The target is an HTH hxlR-type domain-containing protein from bacteria.

Target sequence: MPRRTESSKPKSGGPASRRSPCPVACALDLFGDRWTLLVIRDLFLGKTRFKDFCAAPEGIPTNLLSDRLERLSEGGLISRVPLEGGKRFGYELTKKGEALKPVLLAMMEWGLRWEEGTRADLWNRN

Starting minibinder sequence: QLDLNNATDDEKDDIHDFLLQQLIEAKAAKDKKEARFARRLFNAFLKAFTAGDAAEIVKIYRAFQ

A model of the two together, with the target as the first chain:
């Protein structure tokens, strides 16, 4: 039975496996790593394709990028959508994902204030 | 047909897109054997992509042709 072999380790995510009902903890379960909010940042900057996220200056490892895109999709933060008349696919923020904009802006403001040498060049679009 | 030594970022992006679509379709069809096969090949693609192994990328792509 595949159930016994595949269920030997608990998996994170979803209401049944949550560490606590704290909304900060639940949010961190979705995007509380070094990479996920950078993917969200790039989506706000108009990036849509896997190659675009690979090209980010922080150098996200390809396997982590794929895992994070899958988690973001499963968490309802992004959708994979047709582009270029249906020949290719890309990612877009959902309403839930769009709601992260104030969170990113608050992080950016904190970083600019407290982390020496940071700049807002990528976020300011022009 | 991809060239082993000349795959562009666009071609690699197209292979990523294709392999992911095969996995999504297998899962939507609830074909557990096909979904495991597609997942295994998708993961092998990511490893080959990270390693810069163009020959392995083309081999994986051909597995779905």
């Amino acid at each position: 039975m595949p159930r016994r072999t595949e269920s030997s380790k608990p998996k994170s995510g979803g209401p049944a496996s949550r560490r606590s009902p704290c909304p900060v903890a639940c949010a961190l379960d979705l995007f509380g790593d070094r990479w996920t909010l950078l993917v969200i940042r790039d989506l706000f900057l108009g990036k849509t394709r896997f190659k675009d996220f690979c090209a980010a200056p922080e150098g996200i490892p390809t396997n982590l990028l794929s895992d994070r895109l899958e988690r973001l999709s499963e968490g309802g933060l992004i959708s994979r959508v047709p582009l270029e008349g249906g020949k290719r696919f890309g990612y877009e923020l959902t309403k839930k994902g769009e709601a992260l904009k104030p969170v990113l802006l608050a992080m950016m403001e904190w970083g600019l204030r407290w982390e020496e040498g940071t700049r807002a060049d990528l976020w300011n679009r022009n | 047909q991809l060239d082993l030594n000349n795959a562009t970022d666009d071609e690699k992006d197209d292979i990523h897109d294709f392999l992911l679509q095969q996995l999504i379709e297998a899962k939507a069809a609830k074909d557990k054997k096909e979904a495991r096969f597609a997942r295994r090949l998708f993961n092998a693609f990511l490893k080959a992509f990270t390693a810069g192994d163009a020959a392995e990328i083309v081999k994986i792509y051909r597995a779905f042709q």

All structures and binding effects described here are computational predictions for the interface, not measurements.

## Mutant 1: F49->Y

Swapped into the starting design, F49->Y boosts predicted binding. The phenylalanine on binder helix 2 rests against target F50; tyrosine keeps that contact and also reaches target T62, whose polar side chain may suit a ring tipped with a hydroxyl. Contacts shift on helix 1 too, where binder H16 gains a hydrogen bond to target S66 and binder D17 loses its hold on target F89. This mutant becomes the template, the best design so far, on which further mutations are made.

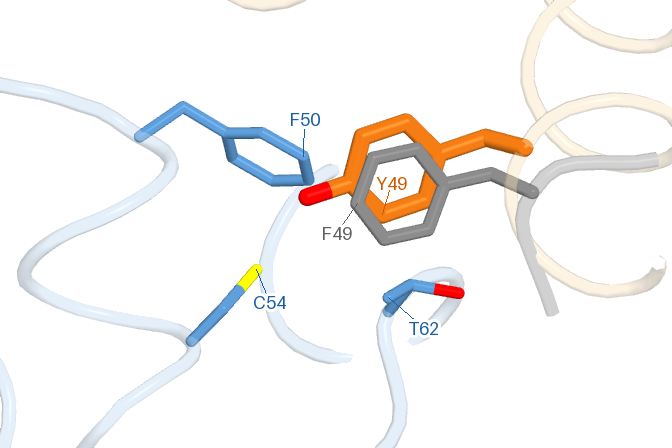
F49->Y beside target F50, C54 and T62, with the old side chain in gray, the new one in orange and target residues in blue. Dashes in these pictures mark polar contacts in a single prediction; the description keeps to bonds found in a majority of the models.

## Mutant 2: R39->H

Introduced into the template, R39->H severely compromises predicted affinity. The arginine on helix 2 forms a salt bridge with target E70, whereas the histidine mutant cannot be placed reliably on the target. Histidine is shorter and mostly uncharged, so it is probably a poor partner for the glutamate.

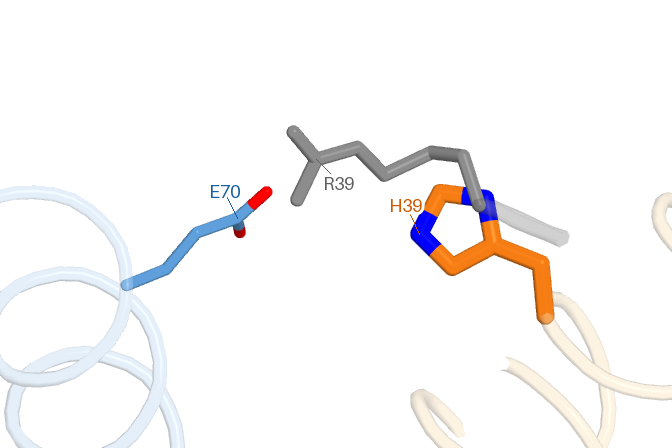
R39->H beside target E70.

## Mutant 3: D13->G/L46->F/Y49->I

For modelled binding, D13->G/L46->F/Y49->I is highly detrimental. In the template, D13 on helix 1 pairs with target R49 and hydrogen-bonds to the backbone of target K51. On helix 2, L46 meets target S66, and Y49 lies against target F50 and T62. The mutant has no dependable binding mode, and the loss cannot be assigned to any one mutation.

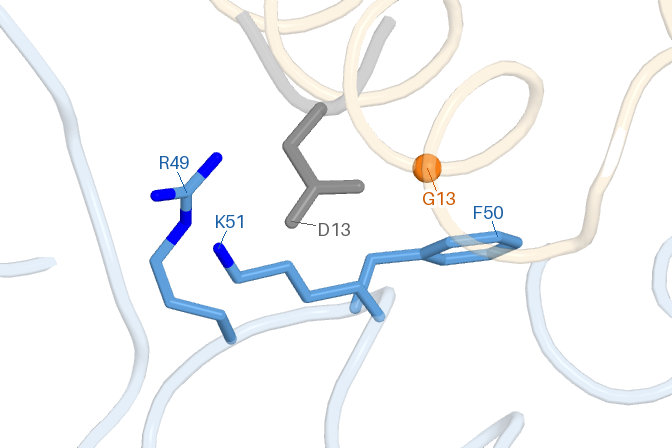
D13->G beside target R49, F50 and K51.

## Mutant 4: R39->N

Under R39->N, predicted affinity goes down. The salt bridge to target E70 disappears, and asparagine finds no lasting contact in its place. Together with the histidine result, this suggests that position 39 needs a long, positively charged side chain to reach the glutamate.

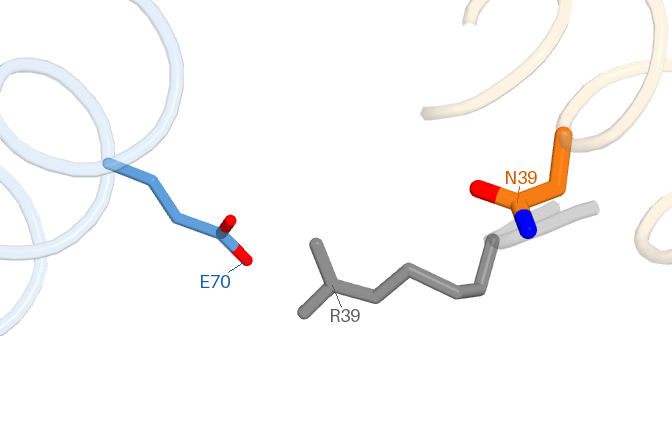
R39->N beside target E70.

## Mutant 5: D17->F

Placed in the template, D17->F greatly boosts predicted binding. The aspartate on helix 1 forms a salt bridge with target R80. Phenylalanine gives up the charge pair but still lies against R80, and it extends across target strand residues F89, G90 and Y91. Covering this partly aromatic patch appears to be worth more than the salt bridge. The mutation is carried forward.

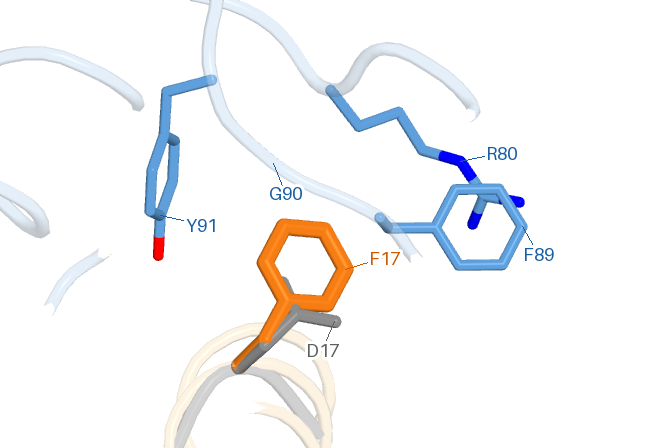
D17->F beside target R80, F89, G90 and Y91.

## Mutant 6: F17->P

Introducing F17->P leaves computed affinity badly compromised. The ring that covers target R80, F89, G90 and Y91 is gone, and no trustworthy complex is predicted. Proline also lacks the backbone amide hydrogen that a helix relies on, so it may distort helix 1.

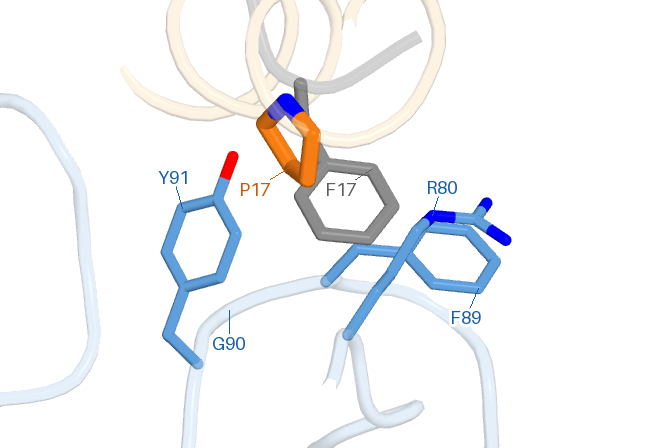
F17->P beside target R80, F89, G90 and Y91.

## Mutant 7: D13->F

As far as predicted binding goes, D13->F is strongly detrimental. The aspartate forms a salt bridge with target R49 and hydrogen-bonds to the target backbone at F50 and K51. Phenylalanine can do neither and is probably too bulky for a site so near the target's main chain, although the mutant's placement is too uncertain to confirm this.

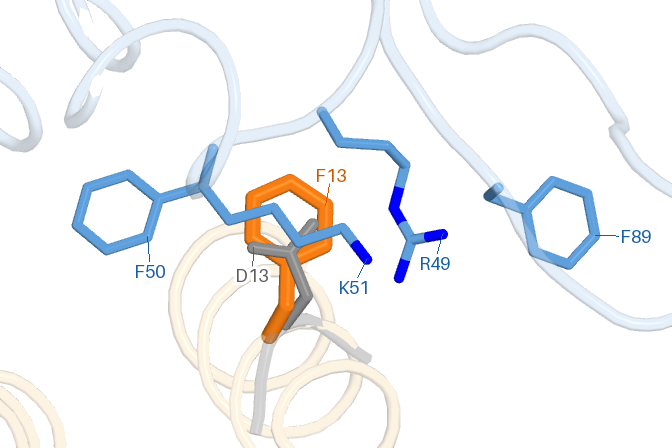
D13->F, laid onto the template's pose, beside target R49, F50, K51 and F89.

## Mutant 8: L46->Y

With L46->Y, modelled affinity falls sharply. Leucine on helix 2 sits against target T62 and N63. Tyrosine keeps these contacts and adds hydrogen bonds to target S66 and the T62 backbone, while binder T50 loses its hydrogen bond to T62. The contacts alone do not explain so large a drop; the ring may crowd the facing target helix.

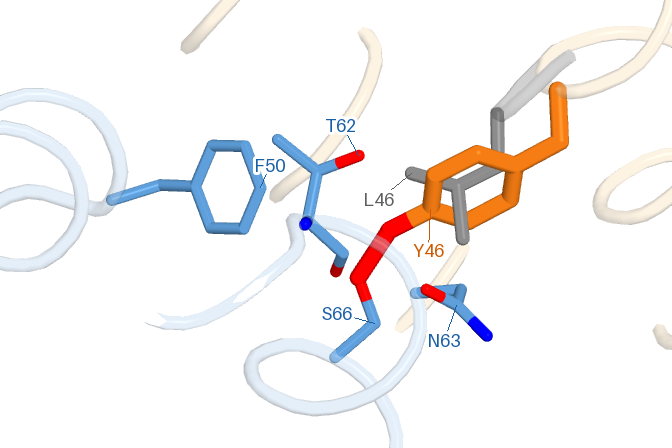
L46->Y beside target F50, T62, N63 and S66.

## Mutant 9: H16->V

Swapped into the template, H16->V severely impairs predicted binding. The histidine on helix 1 leans on target F50 and hydrogen-bonds to target S66, whereas the valine mutant yields no reliable complex. Short and nonpolar, valine cannot supply that bond, and its branched shape is less favorable in a helix.

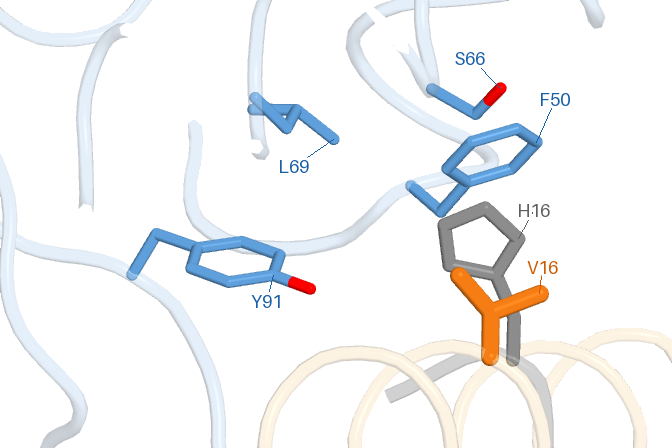
H16->V beside target F50, S66, L69 and Y91.

## Mutant 10: T50->D

Introduced into the binder, T50->D improves predicted affinity. Threonine at this helix 2 position hydrogen-bonds to target T62, and aspartate keeps the bond while also fitting against that residue. A carboxylate may be the stronger acceptor for the target's hydroxyl. Although binder D13 loses its bond to the backbone of target F50, this mutant becomes the template.

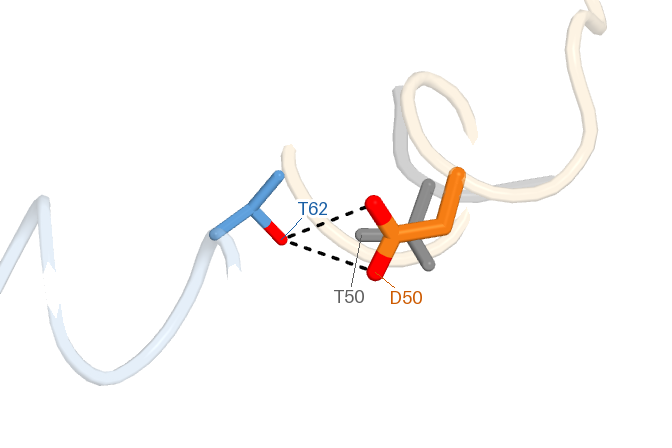
T50->D beside target T62.

## Mutant 11: Y49->R

For computed binding, Y49->R is highly detrimental. The tyrosine contacts target F50 and T62; with arginine, the binder has no well-defined position on the target. A flexible, charged side chain is probably a poor substitute for an aromatic ring next to target F50.

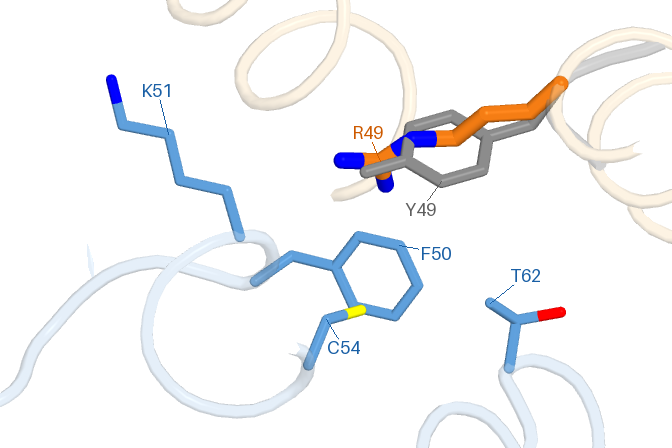
Y49->R, laid onto the template's pose, beside target F50, K51, C54 and T62.

## Mutant 12: L4->P/D13->S/F42->L

Under L4->P/D13->S/F42->L, predicted affinity goes up. Binder position 4 lies in a loop and has no persistent target contact before or after. Serine 13 loses the salt bridge with target R49 and the contact with target F50, but still touches R49 and bonds to the backbone of target K51. On helix 2, L42 only grazes target S66, where F42 rested, and binder H16 and L46 now settle against that serine. The smaller side chains may allow a closer fit, but no mutation can be credited alone. All three are carried forward.

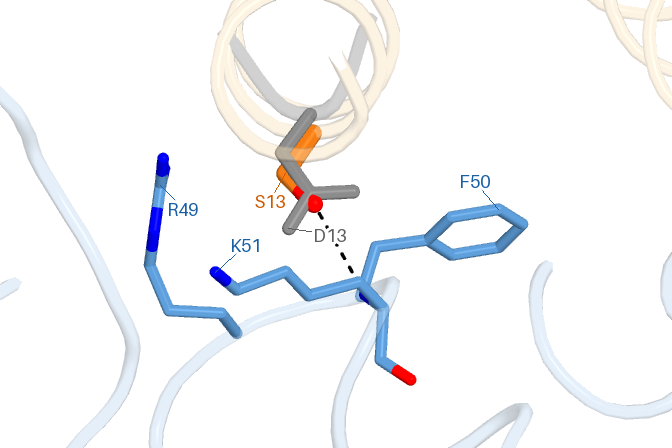
D13->S beside target R49, F50 and K51.

## Mutant 13: D14->E/I24->N/L42->V

Placed in the template, D14->E/I24->N/L42->V greatly impairs modelled binding. On helix 1, glutamate 14 keeps the salt bridge to target R49, loses the one to target R88 and gains a bond to the backbone of target F89. Binder I24 lies against target E70 and E74, which asparagine merely brushes. Position 42 stays marginal at target S66. The lost charge pair and looser packing are both plausible causes, but their effects are not separated.

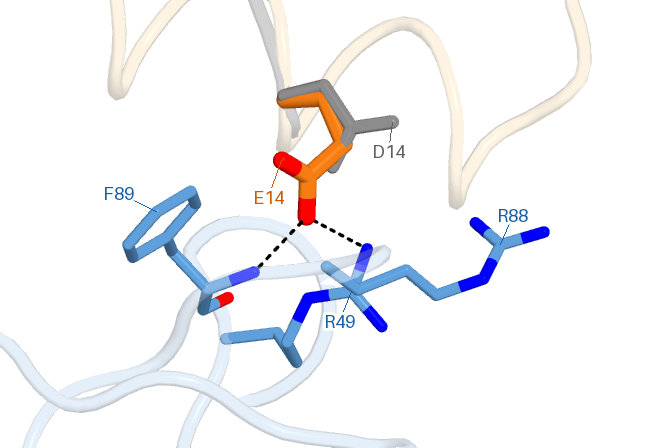
D14->E beside target R49, R88 and F89.

## Mutant 14: F45->L

Introducing F45->L compromises predicted affinity. The phenylalanine on helix 2 only skims target F50, and leucine makes no consistent contact. However, binder L46 loses its contact with target F50, and binder Y49 parts from target C54. This suggests that the ring acts indirectly, by holding its neighbors in position.

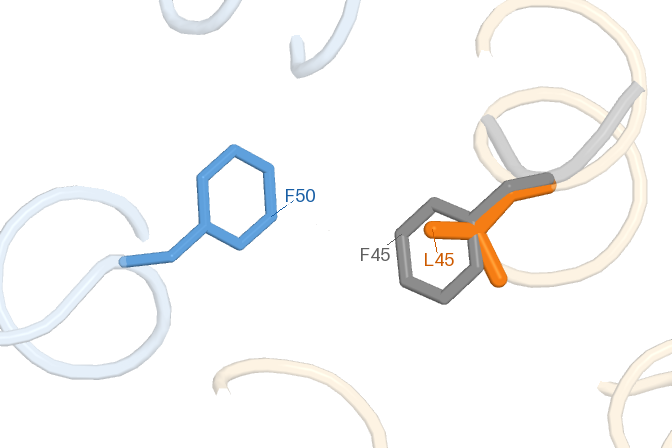
F45->L beside target F50.

## Mutant 15: S13->W

As far as predicted binding goes, S13->W is strongly detrimental. Tryptophan lies against target F50 and K51 but gives up serine's hydrogen bond to the K51 backbone. Binder D10 also loses a hydrogen bond to target R49, and binder D14 loses its salt bridge there. As with phenylalanine, the likely problem is excess bulk at a tight polar site.

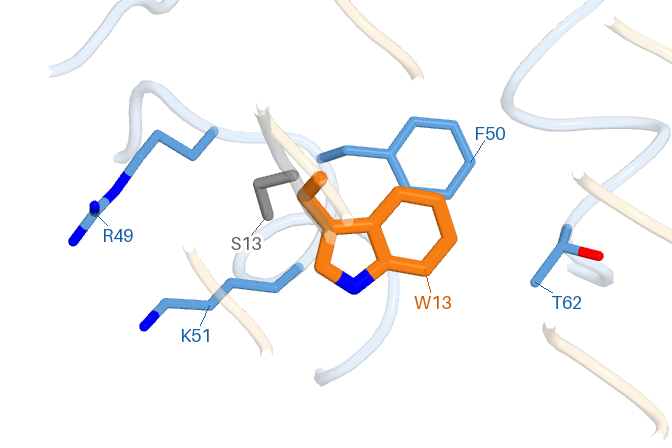
S13->W beside target R49, F50, K51 and T62.

## Mutant 16: K30->G

With K30->G, computed affinity holds steady. The position lies in a binder loop, where neither lysine nor glycine keeps contact with the target, so the side chain appears to matter little at the interface. The template retains K30.

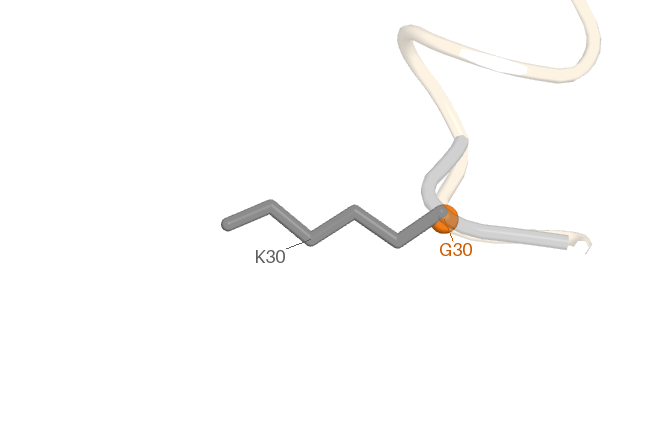
K30->G, with no target residue close enough to be drawn.

## Mutant 17: S13->D/F17->A/L46->N

Swapped into the template, S13->D/F17->A/L46->N leaves predicted binding about the same. Aspartate 13 restores the salt bridge to target R49, while alanine 17 scarcely reaches target R80, F89 and Y91, which phenylalanine covers. Asparagine 46 loses leucine's contact with target F50 but hydrogen-bonds to target T62 and S66. Binder D10 also gains a salt bridge to target R88. Polar gains may offset the lost packing, though the individual effects are unknown. The template is unchanged.

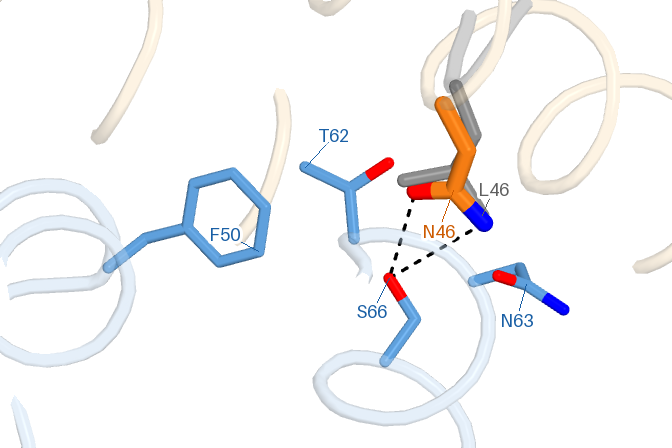
L46->N beside target F50, T62, N63 and S66.

## Mutant 18: H16->L

Introduced into the binder, H16->L severely compromises modelled affinity. Leucine preserves the contact with target F50 but loses both the packing and the hydrogen bond at target S66. Taken with the valine result, this implies that nonpolar contact alone is insufficient and that histidine's polar ring matters.

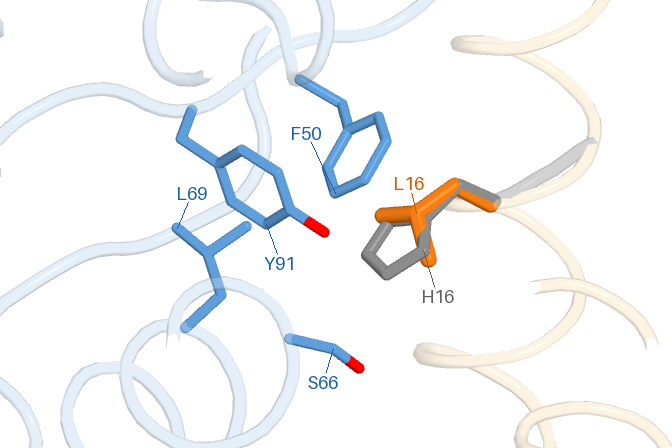
H16->L beside target F50, S66, L69 and Y91.

## Mutant 19: F17->L

For predicted binding, F17->L is neutral. Leucine covers target R80, F89 and Y91 as phenylalanine does, and also meets target G90. The patch therefore seems to accept a hydrophobic side chain whether or not it is aromatic. The template keeps F17.

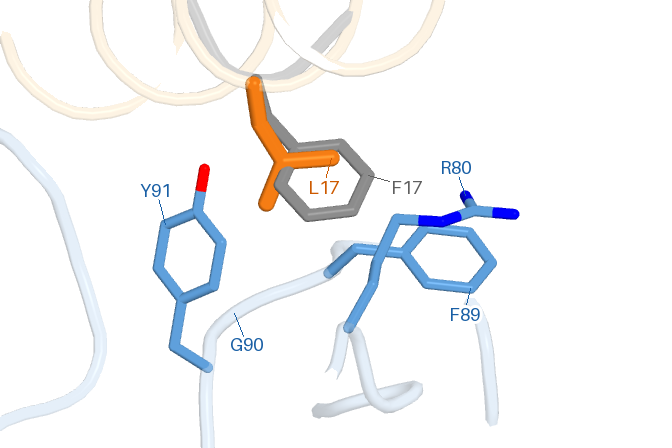
F17->L beside target R80, F89, G90 and Y91.

## Final design and target preferences

The best design overall is mutant 12, which carries L4->P/D13->S/D17->F/F42->L/F49->Y/T50->D relative to the start and is predicted to bind far better, with a confidently modelled interface.

Final sequence: QLDPNNATDDEKSDIHFFLLQQLIEAKAAKDKKEARFARRLLNAFLKAYDAGDAAEIVKIYRAFQ

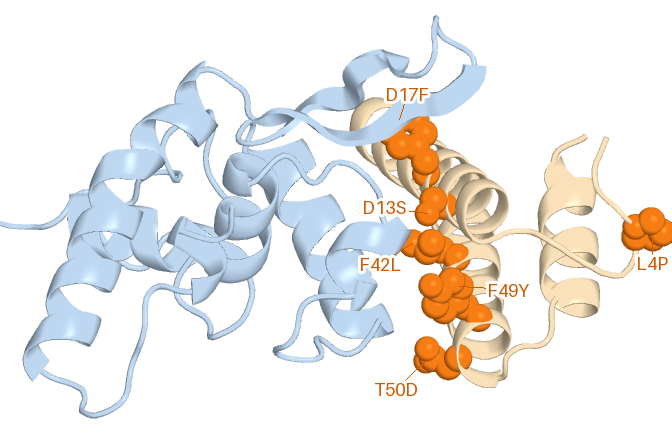
The whole final complex, with the target in pale blue, the binder in pale orange and the side chains that differ from the start as orange spheres.

On binder helix 1, the predictions favor phenylalanine or leucine at position 17 to cover target R80, F89 and Y91; alanine is tolerated in a mutant with other changes. They favor histidine at 16, spanning target F50 and S66, and a small hydrogen-bonding residue, serine or aspartate, at 13 against the backbone of target K51. In the final model, acidic D10 and D14 engage the target's basic R49, K51 and R88, while L20, I24 and K27 meet the target helix bearing L69, E70 and E74, though none of these binder positions is tested alone.

On helix 2, the predictions favor arginine at 39 for target E70, tyrosine at 49 against target F50, C54 and T62, and aspartate at 50 for target T62. A medium-sized residue such as leucine suits 46, with phenylalanine at 45 apparently supporting it. The changes to avoid, by these predictions, are large aromatic residues at 13 or 46, aliphatic residues at 16, proline at 17, loss of the long cationic side chain at 39, and arginine in place of the ring at 49.